# Nanobody variants against nicotinate-nucleotide adenylyltransferase

The target is nicotinate-nucleotide adenylyltransferase from Arenibacter, possibly a single domain of it.

Target sequence: MKKSFILIALMGFISIGFSQTNGNKEDNHDEHSNAFELEGVTISPISNLVYHNMVSNEATPEFVQNLQKEVANYDVTEDPNFDGNYDDYKVIFSQTNGRIIATYDAEGKVLSTIEKFKNVTPPNSVRDEIYKQYPDWIIQKDIYRVTYFKDKGVNKTYQVQVQNGNSKKNLRVDYTGEIH

Starting nanobody, numbered sequentially rather than by an antibody scheme: DVQLVESGGGLVQPGGSLRLSCAASGFTFSIATMGWFRQAPGKEREFIGAITWVFNKTYYAISERGRFTISRDNSKNTLYLQMNSLRPEDTAVYYCAADVFLDGGYDDALPYVYWGQGTLVTVSS

Modelled complex:
């Protein structure tokens, strides 16, 4: 049986939703419990380079790149609530339009991430392919998703809602522009 | 690998009841918002309801309020839809959907990243 510890980070700070087994109740159904703000988070040399290199995308907005850098630079072993008794540690990084759930091992290496970013404005390669297949439609919403697995690699996709009059269609487009 | 598998569909008479299940695996179920959608032949997929990961709060489409109940059992990684007072217009393929940390916009299908294959419900005399 795998034990996971869940931490919450908000707006570029680590918000500790400490999931300990005593007075703080079991884990992730306990709403925010210990929000605090780390002003001036230090940007150190990136410690999870494999993760960072795999998810990096210069075509994305700065808020995406910054949140991914926070994941890459986070040292779970230095978290005040780290005790080393869990097989992995899930850390939630959250800000206005972006959320990343990162899973770290007890040595601080990123095992996996699930990432969601709203309103990123897809790059030209994605938009051009959408408009080629859906001329006269307007992109209304977009969500950029990244999944990373240390042993399986990265997947980067755009979920895009297009609209023409009263008709709406939800598209899944990979980062190369292929519509699924 | 993430899987959502719906079950419990079938043929039922008008006025009858049916309970659908959605078995989930491959993600941390307790931090997921779960949703039910349906798609009748020739129609767009429509929202039925959702149950949030925080406080298990439920949200329903206005047209379905009072007839359908969504619940979840985190110990079994299972989502349920209890449907009562079924009508012929409820005939559709019913899908469960999920996204971790979904907050707001529960009736929009776009943010749900995981989808089941669907289970057919037919309401007919």
């Amino acid at each position: 049986m795998k034990k996971s510890f869940i931490l919450i980070a908000l707006m570029g700070f680590i918000s500790i939703g400490f999931s300990q087994t005593n007075g703080n109740k079991e884990d992730n159904h306990d709403e925010h419990s210990n929000a605090f703000e780390l002003e001036g988070v230090t940007i150190s040399p990136i410690s999870n380079l494999v993760y960072h290199n795999m998810v990096s995308n210069e075509a994305t907005p700065e808020f995406v790149q910054n949140l991914q850098k926070e994941v890459a630079n986070y040292d779970v072993t230095e978290d005040p609530n780290f005790d080393g008794n869990y097989d992995d540690y899930k850390v939630i990084f959250s800000q206005t339009n972006g959320r990343i759930i990162a899973t770290y091992d007890a040595e601080g290496k990123v095992l996996s991430t699930i990432e969601k970013f709203k309103n990123v404005t897809p790059p030209n390669s994605v938009r051009d392919e959408i408009y080629k297949q859906y001329p006269d439609w307007i992109i209304q919403k977009d969500i950029y998703r990244v999944t990373y697995f240390k042993d399986k690699g990265v997947n980067k996709t755009y979920q895009v809602q297009v609209q023409n009059g009263n008709s709406k269609k939800n598209l899944r487009v990979d980062y190369t522009g292929e519509i699924h | 690998d993430v899987q959502l598998v719906e079950s419990g569909g079938g043929l039922v008479q008008p006025g009858g009841s049916l309970r659908l299940s959605c078995a989930a695996s491959g993600f941390t179920f307790s931090i997921a918002t779960m949703g039910w959608f349906r798609q009748a032949p020739g129609k767009e997929r429509e929202f039925i309801g959702a149950i949030t990961w925080v406080f298990n709060k439920t949200y329903y489409a206005i047209s379905e309020r009072g007839r359908f109940t969504i619940s979840r059992d985190n110990s079994k990684n299972t989502l349920y839809l209890q449907m009562n007072s079924l009508r012929p217009e409820d005939t559709a393929v019913y899908y469960c959907a999920a996204d971790v940390f979904l907050d707001g916009g529960y009736d929009d299908a776009l943010p749900y990243v995981y989808w089941g294959q669907g289970t057919l419900v037919t309401v007919s005399s």

All structures here are computational predictions, and every effect is scored at the modelled interface rather than measured.

## 1. A109->Y

The starting design is the current lead, and it cannot be placed reliably on the target, so its contacts are unknown. The first mutant replaces A109, in the binder's CDR3 loop, with tyrosine. This change is predicted to be damaging. The mutant's placement is also uncertain, leaving no contacts to explain the result.

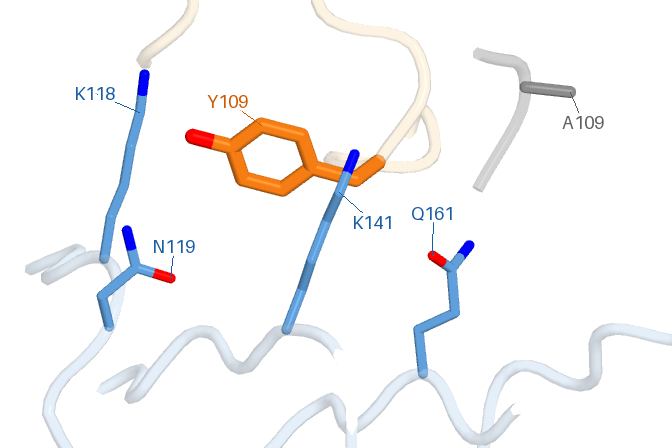
A109->Y, with the old binder laid onto the new pose, showing the old side chain in gray, the new one in orange and target K118, N119, K141 and Q161 in blue. Each close-up shows one of several predicted models, with close polar atoms joined by dashes; a bond that most other predictions lack is treated as absent in the text.

## 2. D99->P

Binder D99, a CDR3 residue with no established partner, becomes proline. The mutant scores below the current lead and has no dependable binding position. Proline removes a negative charge and restricts the backbone, and either could be responsible.

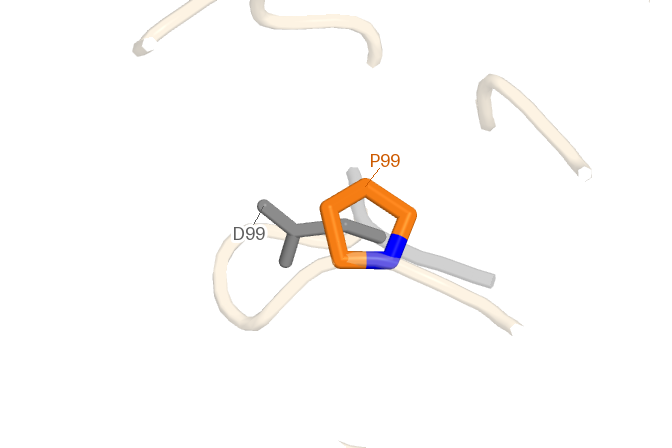
D99->P, with the old binder laid onto the new pose and no target residue near enough to draw.

## 3. S30->Q

In CDR1, glutamine replaces S30, whose contacts are unknown. The change is predicted to be tolerated, but it brings no gain and is not kept. Q30 just grazes target I6, probably too lightly to matter.

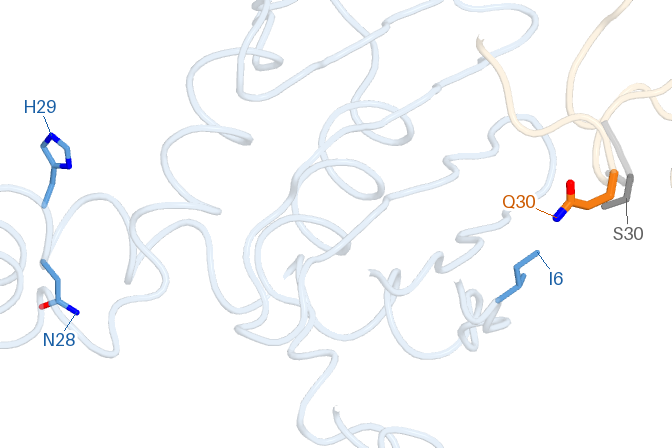
S30->Q with target I6, N28 and H29.

## 4. A109->H

Binder A109, still without known contacts, now becomes histidine. Predicted binding is weaker than for the current lead. The complex remains unresolved, so we can say only that this smaller, polar ring also fares worse than alanine.

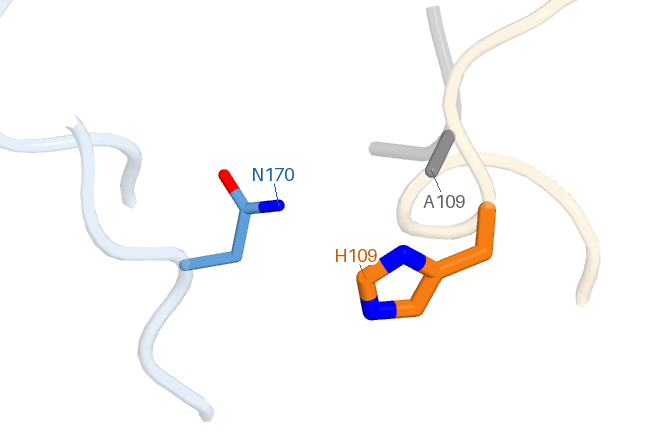
A109->H with target N170.

## 5. F101->V

This mutant puts valine in place of F101 in CDR3, a residue whose partners cannot be assigned. It scores below the current lead and gives no trustworthy view of the interface. Valine is shorter and branches next to the backbone, so it may lose reach or fit the loop poorly.

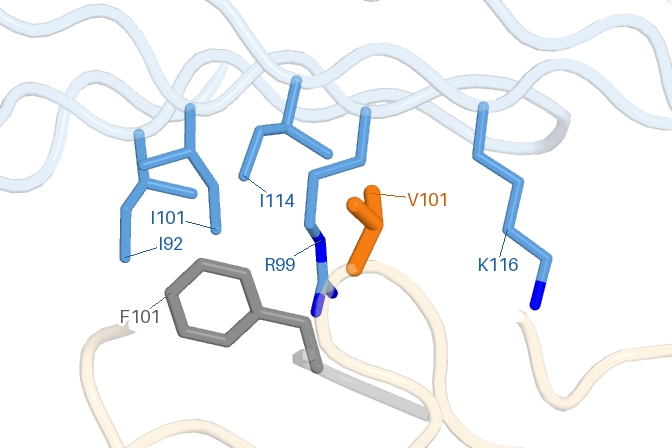
F101->V with target I92, R99, I101, I114 and K116.

## 6. D99->G

Glycine removes the side chain of binder D99, whose surroundings are undetermined. The change is predicted to be damaging, and the placement stays uncertain. Glycine loosens a backbone whereas proline stiffens it, so their shared outcome suggests that the aspartate itself is useful.

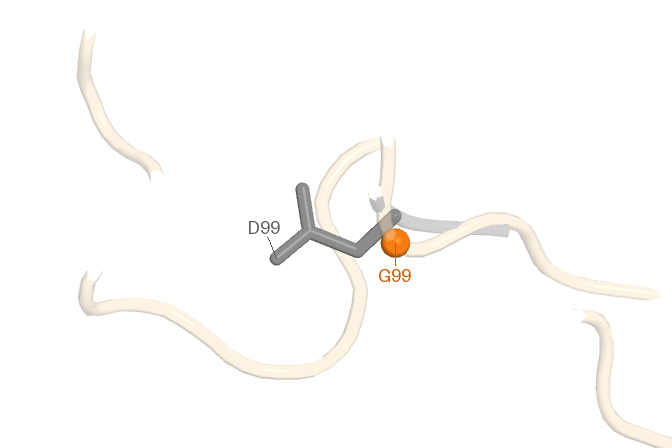
D99->G, with the old binder overlaid on the new pose and no target residue within drawing range.

## 7. D99->E

Binder D99, again with no assigned contacts, becomes glutamate, which carries the same charge one carbon farther out. Predicted binding is weaker. No reliable complex emerges, but taken with proline and glycine, the result suggests that this position needs aspartate's short reach as well as its charge.

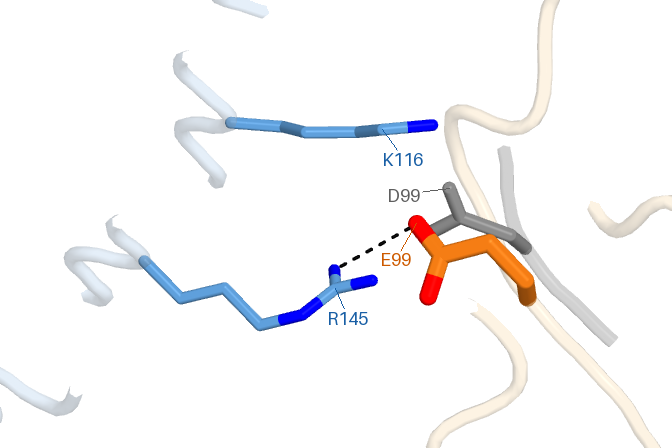
D99->E with target K116 and R145.

## 8. A109->F

Phenylalanine replaces binder A109, which has no defined partner. The mutant scores below the current lead, and its contacts cannot be read with confidence. Tyrosine, histidine and phenylalanine differ in polarity, yet all lose to alanine, making ring bulk the likeliest common problem.

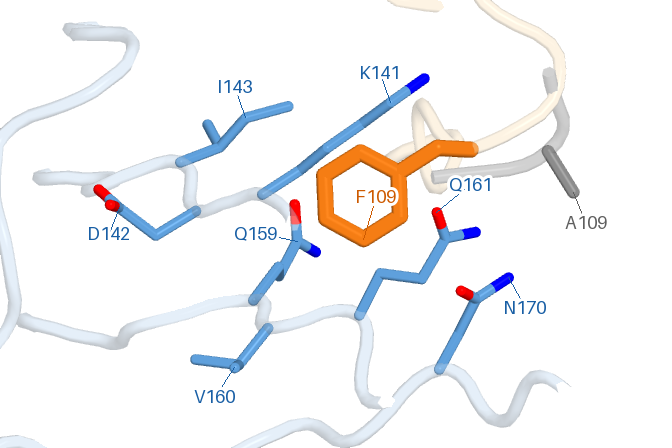
A109->F with target K141, I143, Q159, Q161 and N170 among the residues drawn.

## 9. W53->H

In CDR2, histidine replaces W53, whose position against the target is unsettled. The mutant scores about level with the current lead, so tryptophan stays. H53 makes no consistent contact with the target. A neutral result in such a poorly placed binder says little about what the position could contribute.

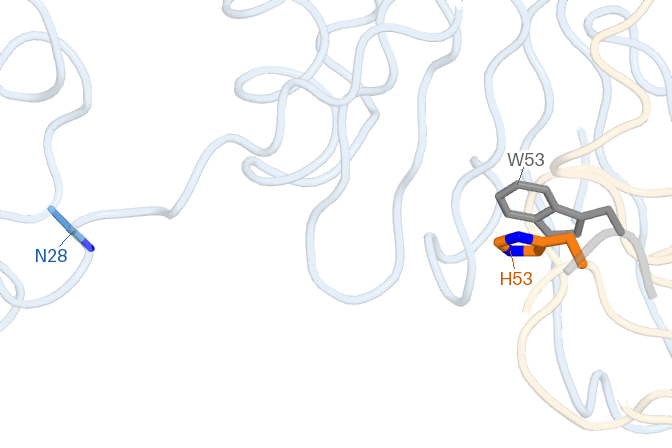
W53->H with target N28.

## 10. P111->E

The current lead is still the starting design, so P111 in CDR3 has no known contacts. Here it becomes glutamate. Predicted binding is far stronger, and this mutant becomes the current lead.

The nanobody now has a defined place on the target's strands. E111 forms salt bridges with target K116 and K118, along with backbone hydrogen bonds to target K116 and R145. Glutamate offers a negative charge to this basic patch, and it also has the backbone NH and conformational freedom that proline lacks. Both charge and backbone probably help, though this change cannot separate them.

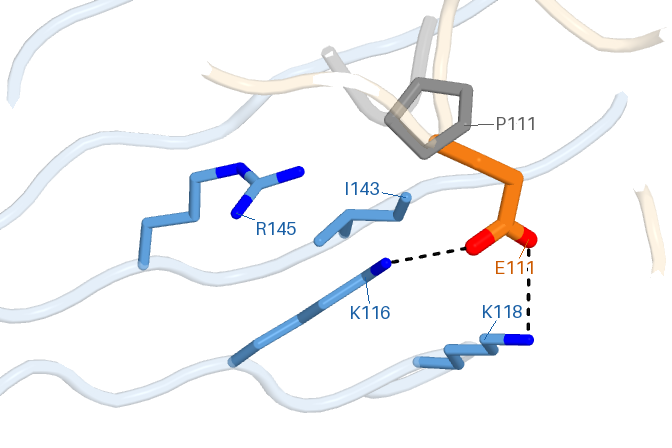
P111->E with target K116, K118, I143 and R145.

## 11. F101->N

In the current lead, binder F101 rests against target I92, R99 and I101 and makes a backbone hydrogen bond to R99. Changing it to asparagine is predicted to be advantageous, and N101 is carried forward with E111.

N101 hydrogen bonds to the backbone of target R99 and I114 and lies against target R99, I101 and K116. Elsewhere, binder W53 gains contact with target I92, and binder V100 with target I114. A plausible reading is that a medium-sized side chain still fills the site while letting other binder residues settle closer. The earlier valine result, although from a different background, cautions that being smaller is not enough.

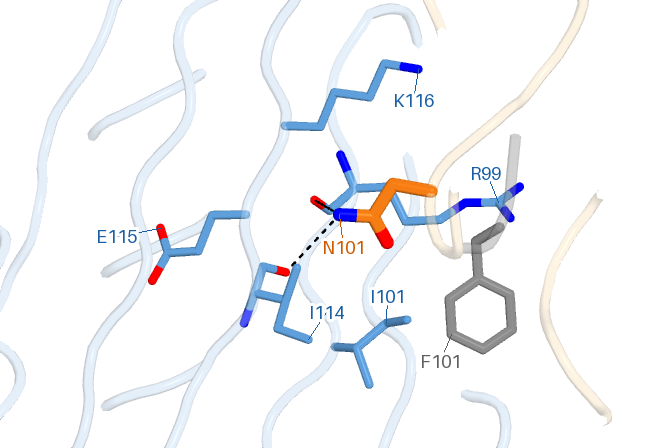
F101->N, with the old binder laid onto the new pose, beside target R99, I101, I114, E115 and K116.

## 12. N101->L

Leucine, similar in size but nonpolar, replaces binder N101, which hydrogen bonds to the target backbone at R99 and I114. Predicted binding is essentially unchanged, and the current lead keeps asparagine.

L101 nestles among target R99, I101, I114, E115 and K116, while binder L102 gains a backbone hydrogen bond to target R99. These contacts appear to offset the loss of asparagine's hydrogen bonds. Size and shape may therefore matter more here than polarity.

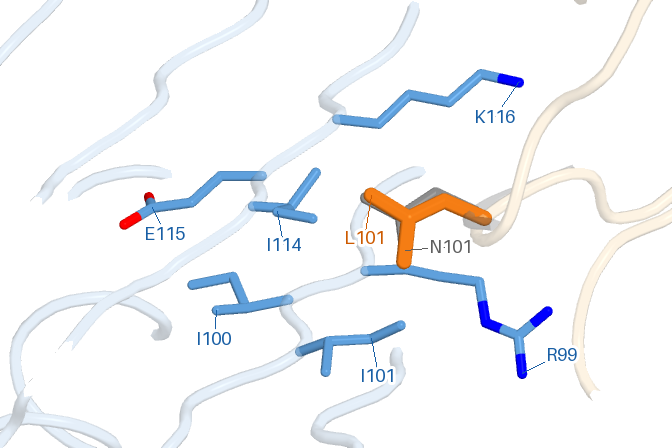
N101->L with target R99, I100, I101, I114, E115 and K116.

## 13. N101->G

Binder N101, which sits against target R99, I101 and K116, now becomes glycine. The mutant scores below the current lead.

G101 only brushes target R99 and I101, the hydrogen bonds are gone, and binder V100 loses its contact with target I114. Unlike leucine, glycine offers nothing in exchange. The position seems to need a side chain both to fill the site and to support its neighbour.

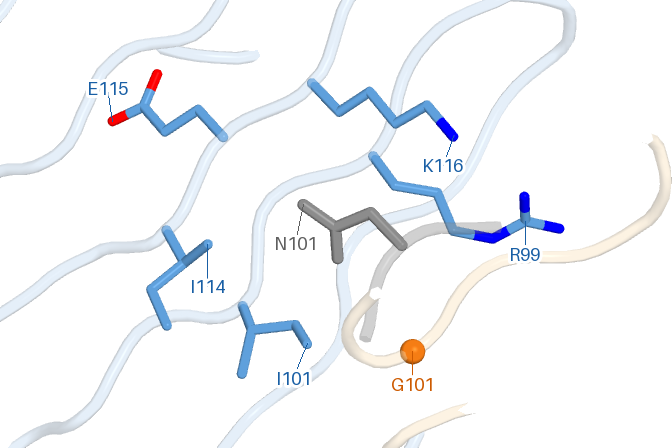
N101->G with target R99, I101, I114, E115 and K116.

## 14. V100->E

Binder V100 in CDR3 makes hydrophobic contact with target I101 and I114. With glutamate in its place, the mutant scores above the current lead and takes over that role.

E100 only skims those two isoleucines, so its direct contacts do not explain the gain. Extra negative charge may suit a surface rich in lysine and arginine, but no salt bridge from E100 supports that idea.

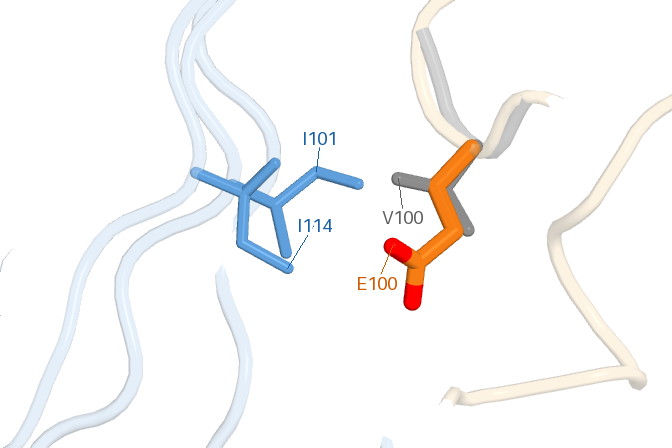
V100->E with target I101 and I114.

## 15. L110->D

Binder L110 in CDR3 lies against target K141, I143, Q159 and N170, with a backbone hydrogen bond to Q159. Replacing it with aspartate is predicted to be severely damaging, and leucine is retained.

D110 keeps the backbone bond and adds a salt bridge to target K141 and hydrogen bonds to target Q161 and N170. These apparently cannot replace leucine's nonpolar contact with target I143 and the carbon portions of nearby side chains. Stripping water from a carboxylate is also costly, so new polar contacts need not yield a net gain.

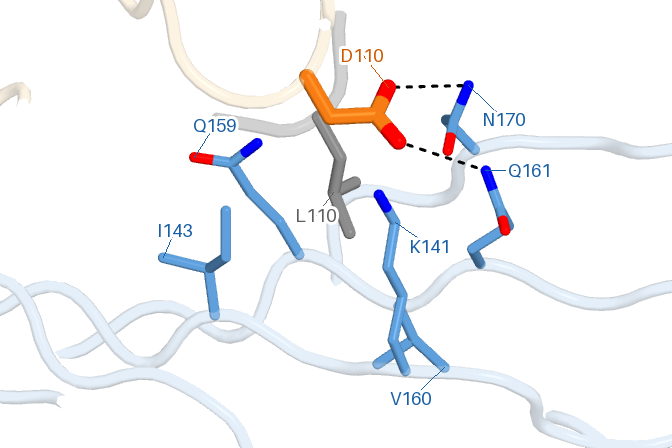
L110->D with target K141, I143, Q159, V160, Q161 and N170.

## 16. Y112->T

Binder Y112 in CDR3 makes only light contact with target R145 and Q159, and this mutant changes it to threonine. Predicted binding is far weaker, so the current lead stands.

The nanobody can no longer be placed reliably, a loss that tyrosine's faint contacts do not explain. Its ring may brace CDR3 and hold binder L110 and E111 in position.

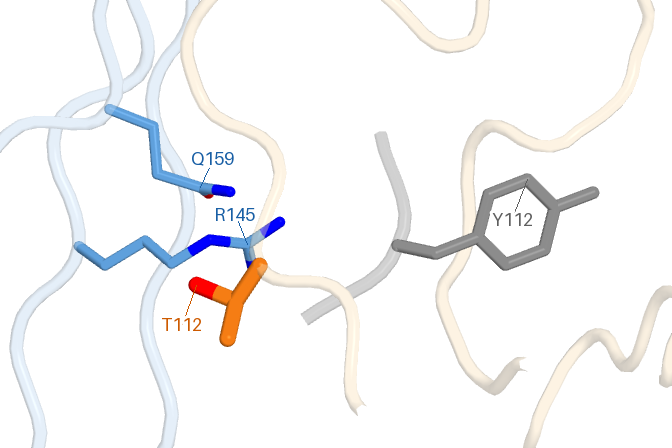
Y112->T, with the mutant laid onto the earlier design's pose, beside target R145 and Q159.

## The resulting design and the target's preferences

The best design is mutant 14, which carries P111->E, F101->N and V100->E. It scores far above the start, and its interface is predicted with confidence.

Final sequence: DVQLVESGGGLVQPGGSLRLSCAASGFTFSIATMGWFRQAPGKEREFIGAITWVFNKTYYAISERGRFTISRDNSKNTLYLQMNSLRPEDTAVYYCAADENLDGGYDDALEYVYWGQGTLVTVSS

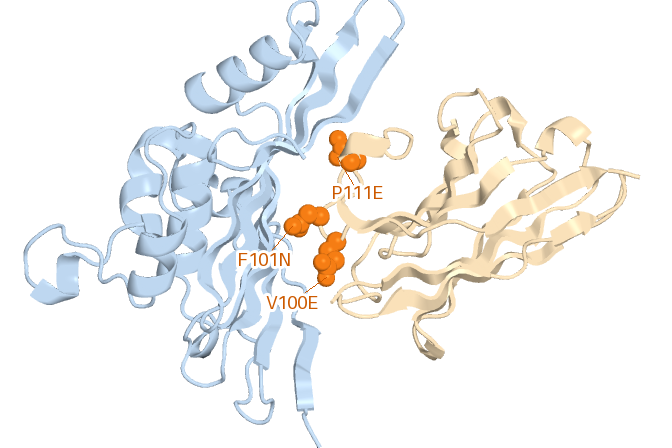
The whole final complex, with the target in pale blue, the binder in pale orange and side chains that differ from the start as orange spheres.

The predictions favor an acidic CDR3 facing the target's basic strands. Binder E111, the source of the largest gain, pairs with target K116 and K118. Binder D99 pairs with target K116 and R145, and binder D108 with target K141. Glutamate is also preferred to valine at binder position 100, for unclear reasons.

Nonpolar contacts accompany these charges. Binder L110 covers the patch around target I143, W53 meets target I8 and I92, and I31 meets target I8 and I101. Binder T28 and V113 rest against target K90 and R145 respectively, though like I31 and D108 they are untested. At binder position 101, the predictions favor a medium side chain, either asparagine, which bonds to the backbone of target I114 in the final design, or leucine.

They argue against proline at binder position 111, aspartate at 110, threonine in place of Y112, and glycine at 101. In the poorly placed starting design, they also disfavor aromatic rings at 109, valine at 101, and proline, glycine or glutamate at 99. Overall, they favor adding negative charge selectively while preserving the side chains that provide close packing or appear to shape the loop.